Shaping a nanobody against a bacterial response regulator domain

A lysine in one of the target's loops gives this site its character, offering both a long side chain to lean against and a backbone open to hydrogen bonds. The target is a bacterial response regulatory domain-containing protein, and the binder is a nanobody. Every structure and binding outcome here is a prediction, with no affinity measurement behind it.

The target sequence: MEKGYILVAEDDPVLREVYVKKFSIAGYKIHTANNGEETLTAIEQETPDLLLLDINMPVMDGFSVLEKFPKEERTFPIILLTNFGDDKNRARGEELGADDYFIKSQMTMRKLLEMVDDLMKARRYWNK

The starting nanobody: EVQLVESGGGLVQAGGSLRLSCVASGIDISGDVMAWYRQPPGNERDWVATIWETLTHSADSVKGRFTVSRDNAKNTLYLQMNSLEPEDTATYYCWDWDYGIWGQGTLVTVSS

The predicted pose of the binder on its target:
């Protein structure tokens, strides 16, 4: 049985493949979305246990997706993904209710796995 | 000791080409997610290109002009830069996402 279902919204095809491999090896079920509209469709088809959400995506950006899932109305945590920790993007993500943020240029893939593991473990704890 | 060392920067005329190298020591980069970033004078670092295994993706601003590649036998990451423009002037850094380390950077200056 898998450790939970992670949805990754990321427009970079290289990073999508990296996420699929790394999280699958870690024991998660993982699906990807290429843009904000695909992300919304994927959530409607199957609610994820956690969403990794890139801010910069074509068609519909990550902030637009986050706005559709206010923290008080969703059942899953959202980690925002960004290339650099821009104060404006971080403040906007916090205002819109993101649960955490990951800075690709400052944090390792191992750190991302830890953040996901921690949130998934806390979710299971509080649901029991 | 683990380090990444960039080289190949310099002064080049607009329209010219350069090939940057990033040699890794103390780690094996063959399975790592690697990237090139650049920092124009007085600005923040910007993403340029990412490589993992044989997959590559580049920023729109450099697509078609810059190519990232890797030689696993030499433990080296490359950035081939063609059709250089003055706006490409920056210090170029390599980044190993798996180990969380930056190189020291190599300066590229493109004169008009």
């Amino acid at each position: 049985m898998e450790k939970g279902y992670i949805l990754v919204a990321e427009d970079d095809p290289v990073l999508r493949e990296v996420y699929v491999k790394k999280f699958s090896i870690a024991g998660y079920k993982i699906h990807t979305a290429n843009n904000g509209e695909e992300t919304l469709t994927a959530i409607e088809q199957e609610t994820p246990d956690l969403l990794l959400l890139d801010i910069n995506m074509p068609v519909m950006d990550g902030f637009s997706v986050l706005e559709k899932f206010p923290k008080e109305e969703r059942t899953f945590p959202i980690i925002l993904l960004t290339n650099f920790g821009d104060d404006k993007n971080r403040a906007r993500g916090e205002e819109l209710g993101a649960d955490d943020y990951f800075i690709k240029s400052q944090m390792t893939m191992r750190k991302l796995l830890e953040m996901v593991d921690d949130l998934m473990k806390a979710r299971r704890y509080w649901n029991k | 000791e683990v380090q990444l060392v960039e080289s190949g920067g310099g002064l080049v005329q607009a329209g010219g080409s350069l090939r940057l190298s990033c040699v890794a020591s103390g780690i094996d980069i063959s399975g790592d997610v690697m990237a090139w970033y650049r920092q124009p004078p007085g600005n923040e670092r910007d993403w340029v290109a990412t490589i993992w295994e044989t997959l590559t993706h580049s920023a729109d601003s450099v697509k078609g002009r810059f190519t990232v590649s890797r030689d696993n036998a030499k433990n080296t990451l490359y950035l081939q830069m063609n059709s250089l423009e003055p706006e490409d002037t920056a210090t170029y850094y390599c980044w190993d996402w798996d180990y969380g380390i930056w190189g020291q950077g190599t300066l590229v200056t493109v004169s008009s």

Residues are numbered sequentially along each chain, without an antibody numbering scheme. The lysine is the target's K104, in a loop running through S105, Q106 and M107 to T108, just before the helical M109. The site also includes a helical face bearing P13, V14, L15, E17, V18, K21 and K22, and the loop residues D12, N83 and F84. The nanobody's CDR2 lies against the helical face, while CDR3 and part of the framework meet the K104 loop. Each trial makes substitutions in the template, meaning the best design so far, and is judged against it.

What happens when the starting nanobody takes T56→N + W97→Y? In CDR2, T56 only grazes the target's V14. In CDR3, W97 rests against the target's L15, Y19, F102, K104, T108 and M109, and hydrogen bonds to the backbone of K104 and M107. The pair is predicted to improve binding and becomes the template. N56 stays marginal, while Y97 settles against K104 and M109 and makes a backbone-to-backbone hydrogen bond with M109. The binder's T50 also gains a hydrogen bond to the target's D12. The smaller ring may let the nanobody seat differently, though this trial cannot divide the credit between the substitutions.

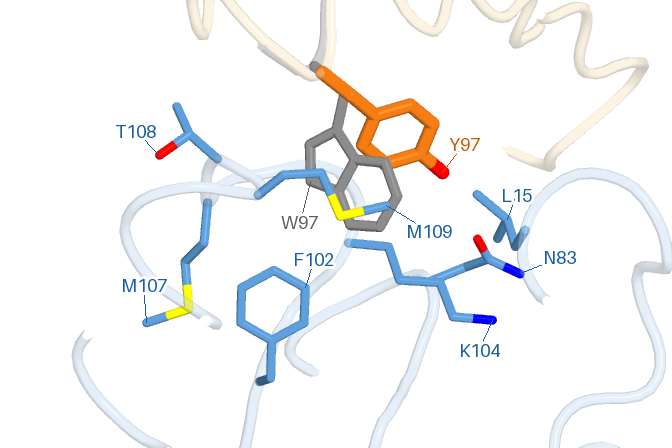
W97→Y is shown with the old side chain in gray, the new one in orange and target residues, including L15, F102, K104 and M109, in blue. Here and below, any dashes link polar atoms that lie close in one sampled model; the text goes by what most predictions agree on, which may be fewer bonds.

Does Y99→H matter, when this CDR3 tyrosine only brushes the target's T108? The variant is a better predicted binder, and H99 is carried forward. The histidine makes the same faint contact, so the contacts do not explain the gain.

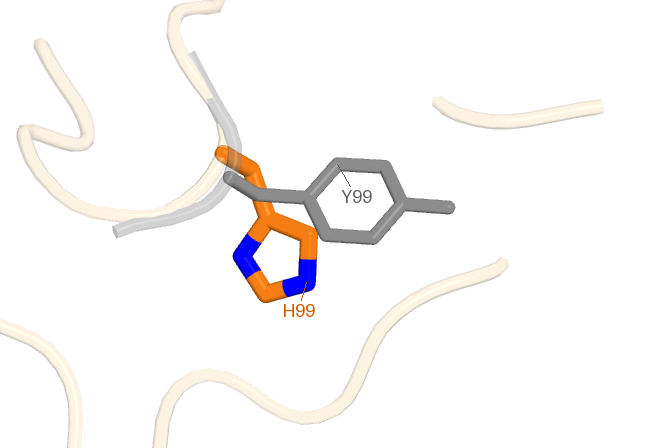
Y99→H is shown with no target residue near enough to be drawn.

Next door in CDR3, D98 forms a salt bridge with the target's K22, so what does D98→Y do? It underperforms badly in silico, and the template keeps its aspartate. Y98 merely skims the target's T108 and R110. The likely cost is the lost charge pair, since a neutral ring cannot balance the lysine and finds little packing in exchange.

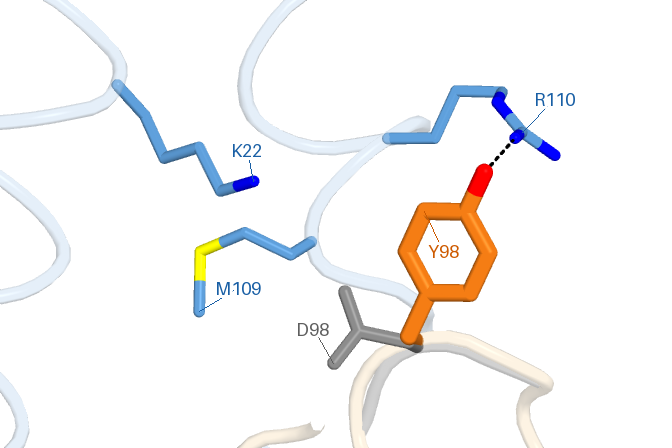
D98→Y is shown with the target's K22, M109 and R110.

How does Y97→L fare, putting a branched aliphatic group where the ring lies against the target's K104 and M109? It is predicted to impair binding severely and is dropped. L97 keeps the backbone bond with M109 and touches M109 and T108, but it leaves K104, and the binder's T50 loses its bond to D12. A flat ring probably covers the lysine's hydrocarbon stem in a way that leucine cannot.

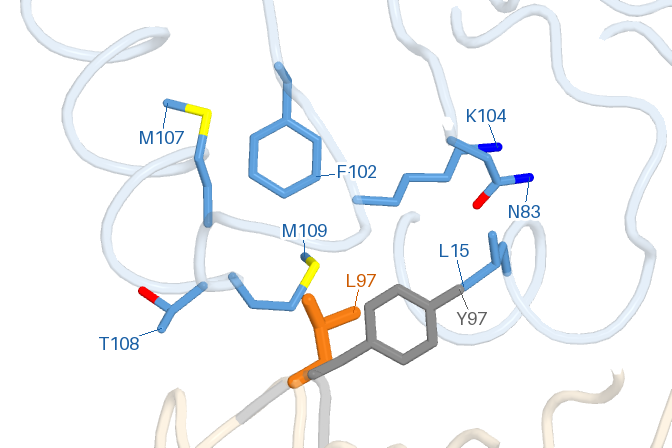
The target's L15, K104, T108 and M109 appear around Y97→L.

In CDR2, L55 sits against V14 and E17 on the target's helix. What comes of enlarging it with L55→W? The result is a much poorer predicted binder, so leucine stays. W55 touches the same residues and reaches no new ones. The contacts leave the loss unexplained, although a rigid indole may simply be too bulky here.

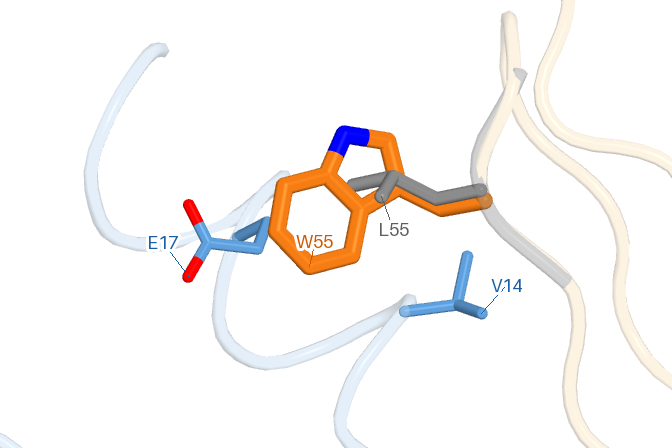
L55→W is shown beside the target's V14 and E17.

What about H99→S, which removes a ring that is only faintly in touch with the target's T108? Predicted binding is essentially unchanged, and the template retains H99. Serine grazes T108 just as histidine does. Since it serves equally well, the earlier gain may owe more to removing tyrosine than to anything particular about histidine.

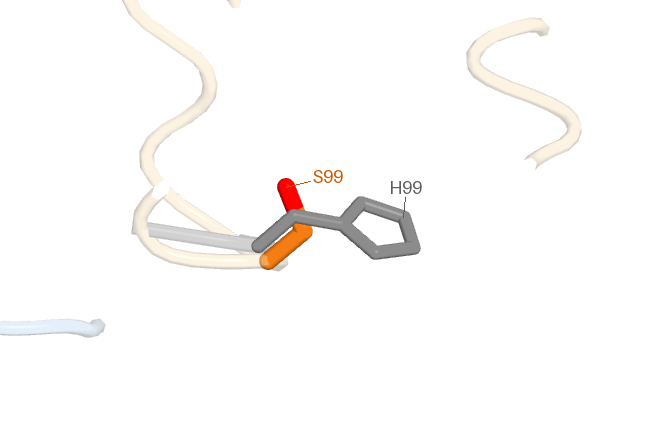
H99→S is shown without target residues, as none lies close enough to draw.

The CDR3 residue W95 hydrogen bonds to the backbone of the target's K104 and lies along K104, S105 and Q106. Where does W95→S leave the design? It underperforms the template in silico and is set aside. S95 is left with a glancing contact to S105, and the binder's Y97 no longer rests against M109. Serine is presumably too short to replace either the indole's broad surface or its hydrogen bond, and the effect seems to spread along CDR3.

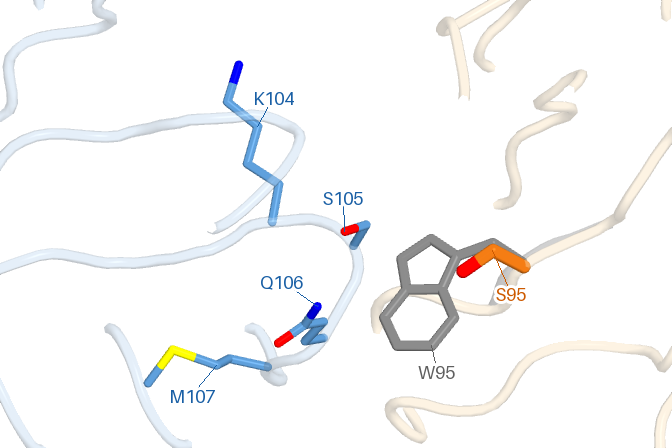
W95→S is shown with the target's K104, S105, Q106 and M107.

Y97→F removes only the hydroxyl from the ring that meets the target's K104 and M109. Does that register? The substitution is predicted to impair binding, though less than leucine does, and Y97 remains. F97 preserves those contacts and the backbone bond with M109, and it even adds the target's F102. The comparison suggests that the hydroxyl is useful, perhaps by suiting partly polar surroundings, but no partner for it is evident.

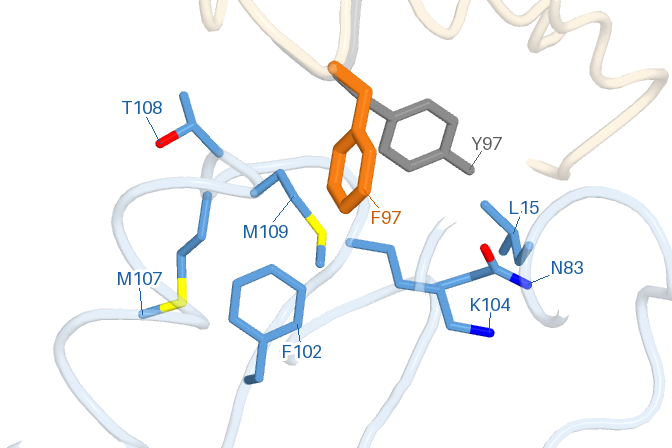
The target's F102, K104 and M109 are among the residues drawn around Y97→F.

What follows from N56→M, which places a longer, nonpolar side chain where asparagine just brushes the target's V14? The variant performs about as well as the template in silico and is not adopted. Methionine makes no more of V14 than asparagine does, which suggests that this position lies outside the working interface.

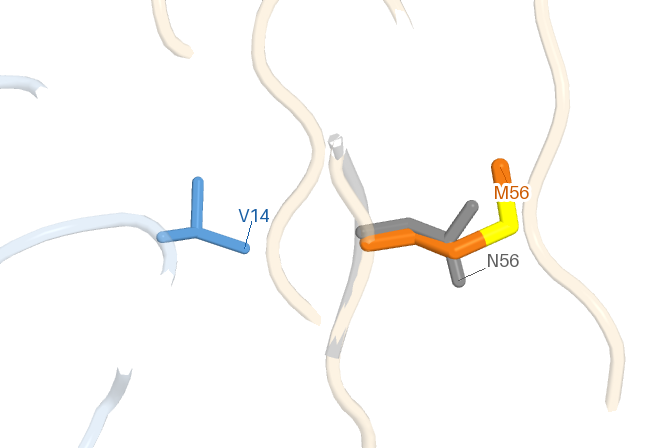
N56→M is shown near the target's V14.

And what of N56→T + H99→K, at positions that only skim the target's V14 and T108, respectively? Predicted binding holds roughly level, so the template is unchanged. T56 and K99 make the same slight contacts as the residues they replace. Restoring the original threonine at no apparent cost hints that Y97 drove the first trial's gain, though the accompanying lysine keeps this from being a clean test.

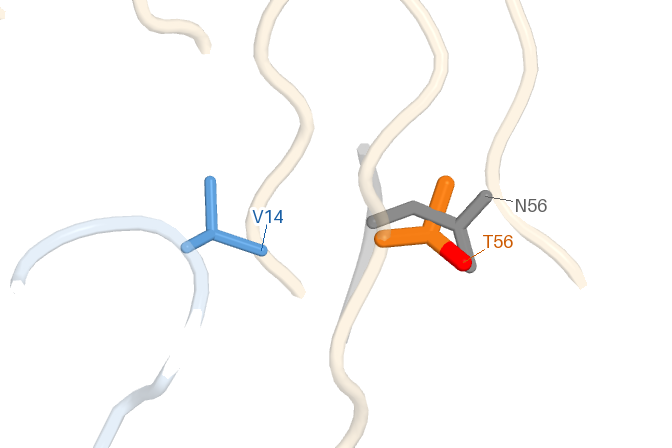
N56→T is shown with the target's V14.

In CDR2, T50 hydrogen bonds to the target's D12 and touches V14 and L15, while L55 meets V14 and E17. How do they respond to T50→Y + L55→W? The combination is predicted to impair binding heavily and is discarded. Y50 lies against D12, V14 and L15, and its hydrogen bond goes to the target's N83 instead. The binder's H57 picks up a bond to D12, and W55 again touches V14 and E17. Because L55→W alone causes a large predicted loss, it could account for this one, and the effect of Y50 remains unknown.

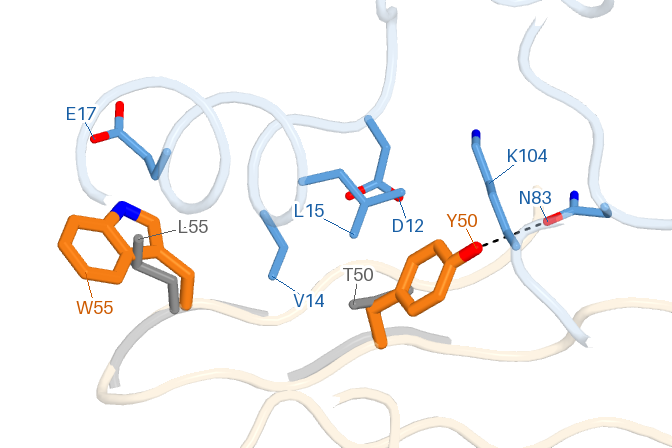
T50→Y + L55→W is shown with target residues including D12, V14, L15, E17 and N83.

How does T50→N turn out on its own, altering the threonine that bonds to the target's D12 and touches V14 and L15? It outperforms the template in silico and takes its place. N50 keeps the hydrogen bond to D12 and the contact with V14 but gives up L15, which the binder's Y97 now touches. An amide reaches farther than a threonine hydroxyl and may meet the carboxylate at a better angle, although the contacts alone do not establish this.

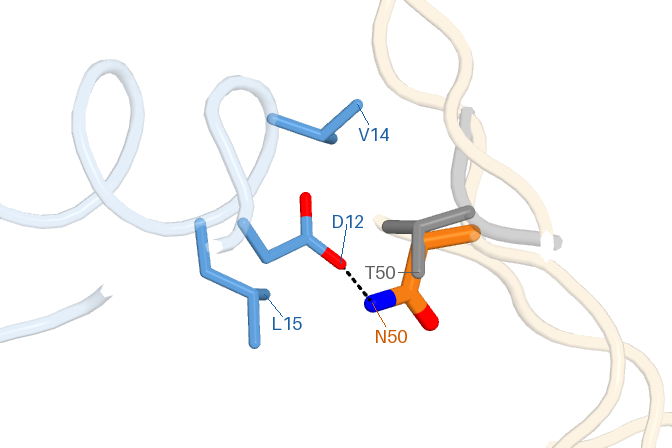
T50→N is shown with the target's D12, V14 and L15.

The CDR2 residue W52 covers the target's E17, V18 and K21, and Y97 now meets L15, K104 and M109. What if they exchange ring types through W52→Y + Y97→W? This gives a poorer predicted binder, and neither substitution is kept. Y52 touches the same helical residues. W97 adds F102 and a hydrogen bond to the K104 backbone but lacks the backbone bond with M109. Meanwhile the binder's E53 forms a salt bridge with K21 while coming close to the like-charged E17. The missing bond, the smaller ring at 52 or that repulsion could each contribute, and the trial cannot separate them.

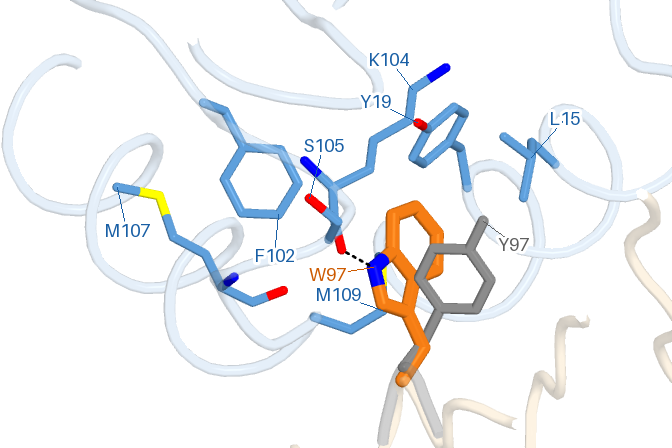
Y97→W is shown with target residues including L15, F102, K104 and M109.

With W95→Q, a flexible amide replaces the indole that bonds to the target's K104 backbone and lies over S105 and Q106. What is the effect? The variant underperforms by a wide margin in silico, so W95 stays. Q95 hardly reaches K104 and S105. The binder's framework residue Y37 also loses contact with S105, and Y97 loses its backbone bond with M109. Glutamine can donate a hydrogen bond but makes none to the loop here, suggesting that the rigid ring both positions the donor and supports its neighbors.

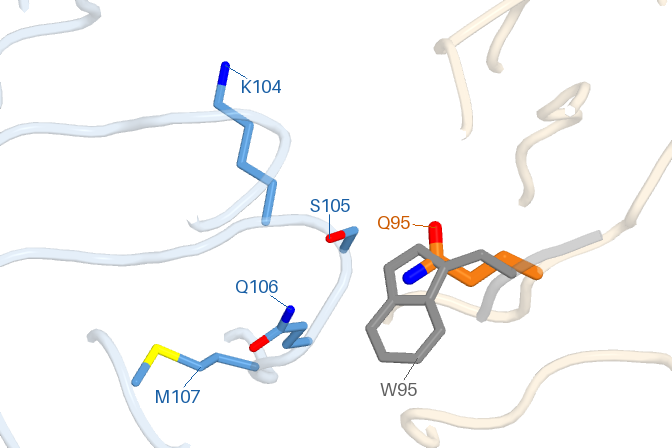
The target's K104, S105, Q106 and M107 are drawn around W95→Q.

What does W52→I do to the contact with the target's E17, V18 and K21? It is predicted to impair binding and is not carried forward. I52 keeps V18 and picks up V14 but loses E17 and K21. Isoleucine suits the valines, yet it probably lacks the breadth to cover the hydrocarbon portions of the long charged side chains as well.

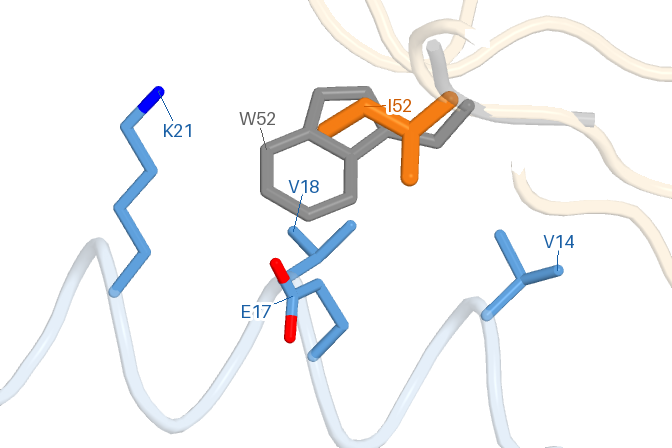
W52→I is shown with the target's V14, E17, V18 and K21.

In CDR2, H57 rests against the target's D12 and P13, while W95 holds the K104 backbone and touches S105 and Q106. What results from H57→R + W95→L? The design is a far poorer predicted binder and is set aside. Its placement on the target is too uncertain for any new contacts to be described. Losing W95 is a plausible cause, given the serine and glutamine results, but the arginine's share is unknown.

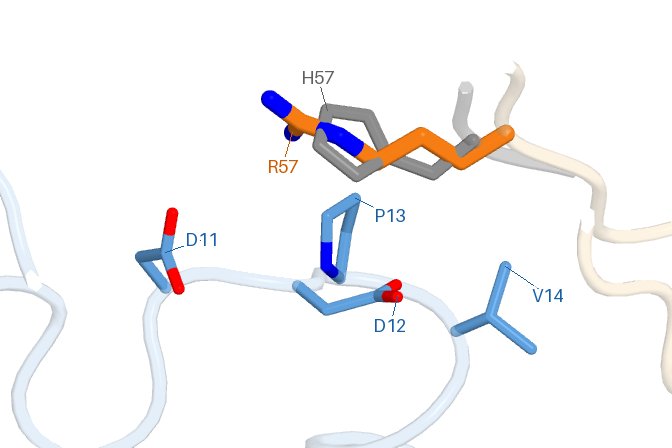
H57→R is shown with the target's D11, D12, P13 and V14.

The best design overall is the template produced by T50→N. It carries T50→N + T56→N + W97→Y + Y99→H, has a confidently modelled interface, and is a far better predicted binder than the starting nanobody.

Its sequence: EVQLVESGGGLVQAGGSLRLSCVASGIDISGDVMAWYRQPPGNERDWVANIWETLNHSADSVKGRFTVSRDNAKNTLYLQMNSLEPEDTATYYCWDYDHGIWGQGTLVTVSS

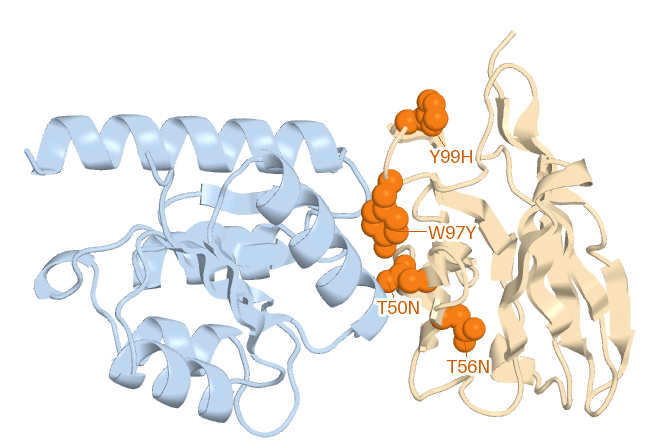
The whole final complex is shown with the target in pale blue, the binder in pale orange and the side chains that differ from the start as orange spheres.

Along the target's K104 loop, the predictions favor aromatic residues combined with hydrogen bonds to the target's backbone. Tryptophan at binder position 95 bonds to K104 and covers S105 and Q106. Tyrosine at 97 meets L15, K104 and M109, pairs its backbone with M109, and is preferred to phenylalanine and especially leucine. The framework residues Y37, R45, W47 and W102 add contacts with the target's N83, F84 and S105, though no trial substitutes them.

On the helical side, the predictions favor aspartate at 98 opposite the target's K22, asparagine at 50 bonding to D12, a broad tryptophan at 52 across E17, V18 and K21, and a modest leucine at 55. Positions 56 and 99 are peripheral and tolerate several side chains, although tyrosine at 99 is less favored. The changes predicted to be worth avoiding are giving up the indole at 95, shrinking 52 to isoleucine, enlarging 55 to tryptophan and trading the salt bridge at 98 for a neutral ring.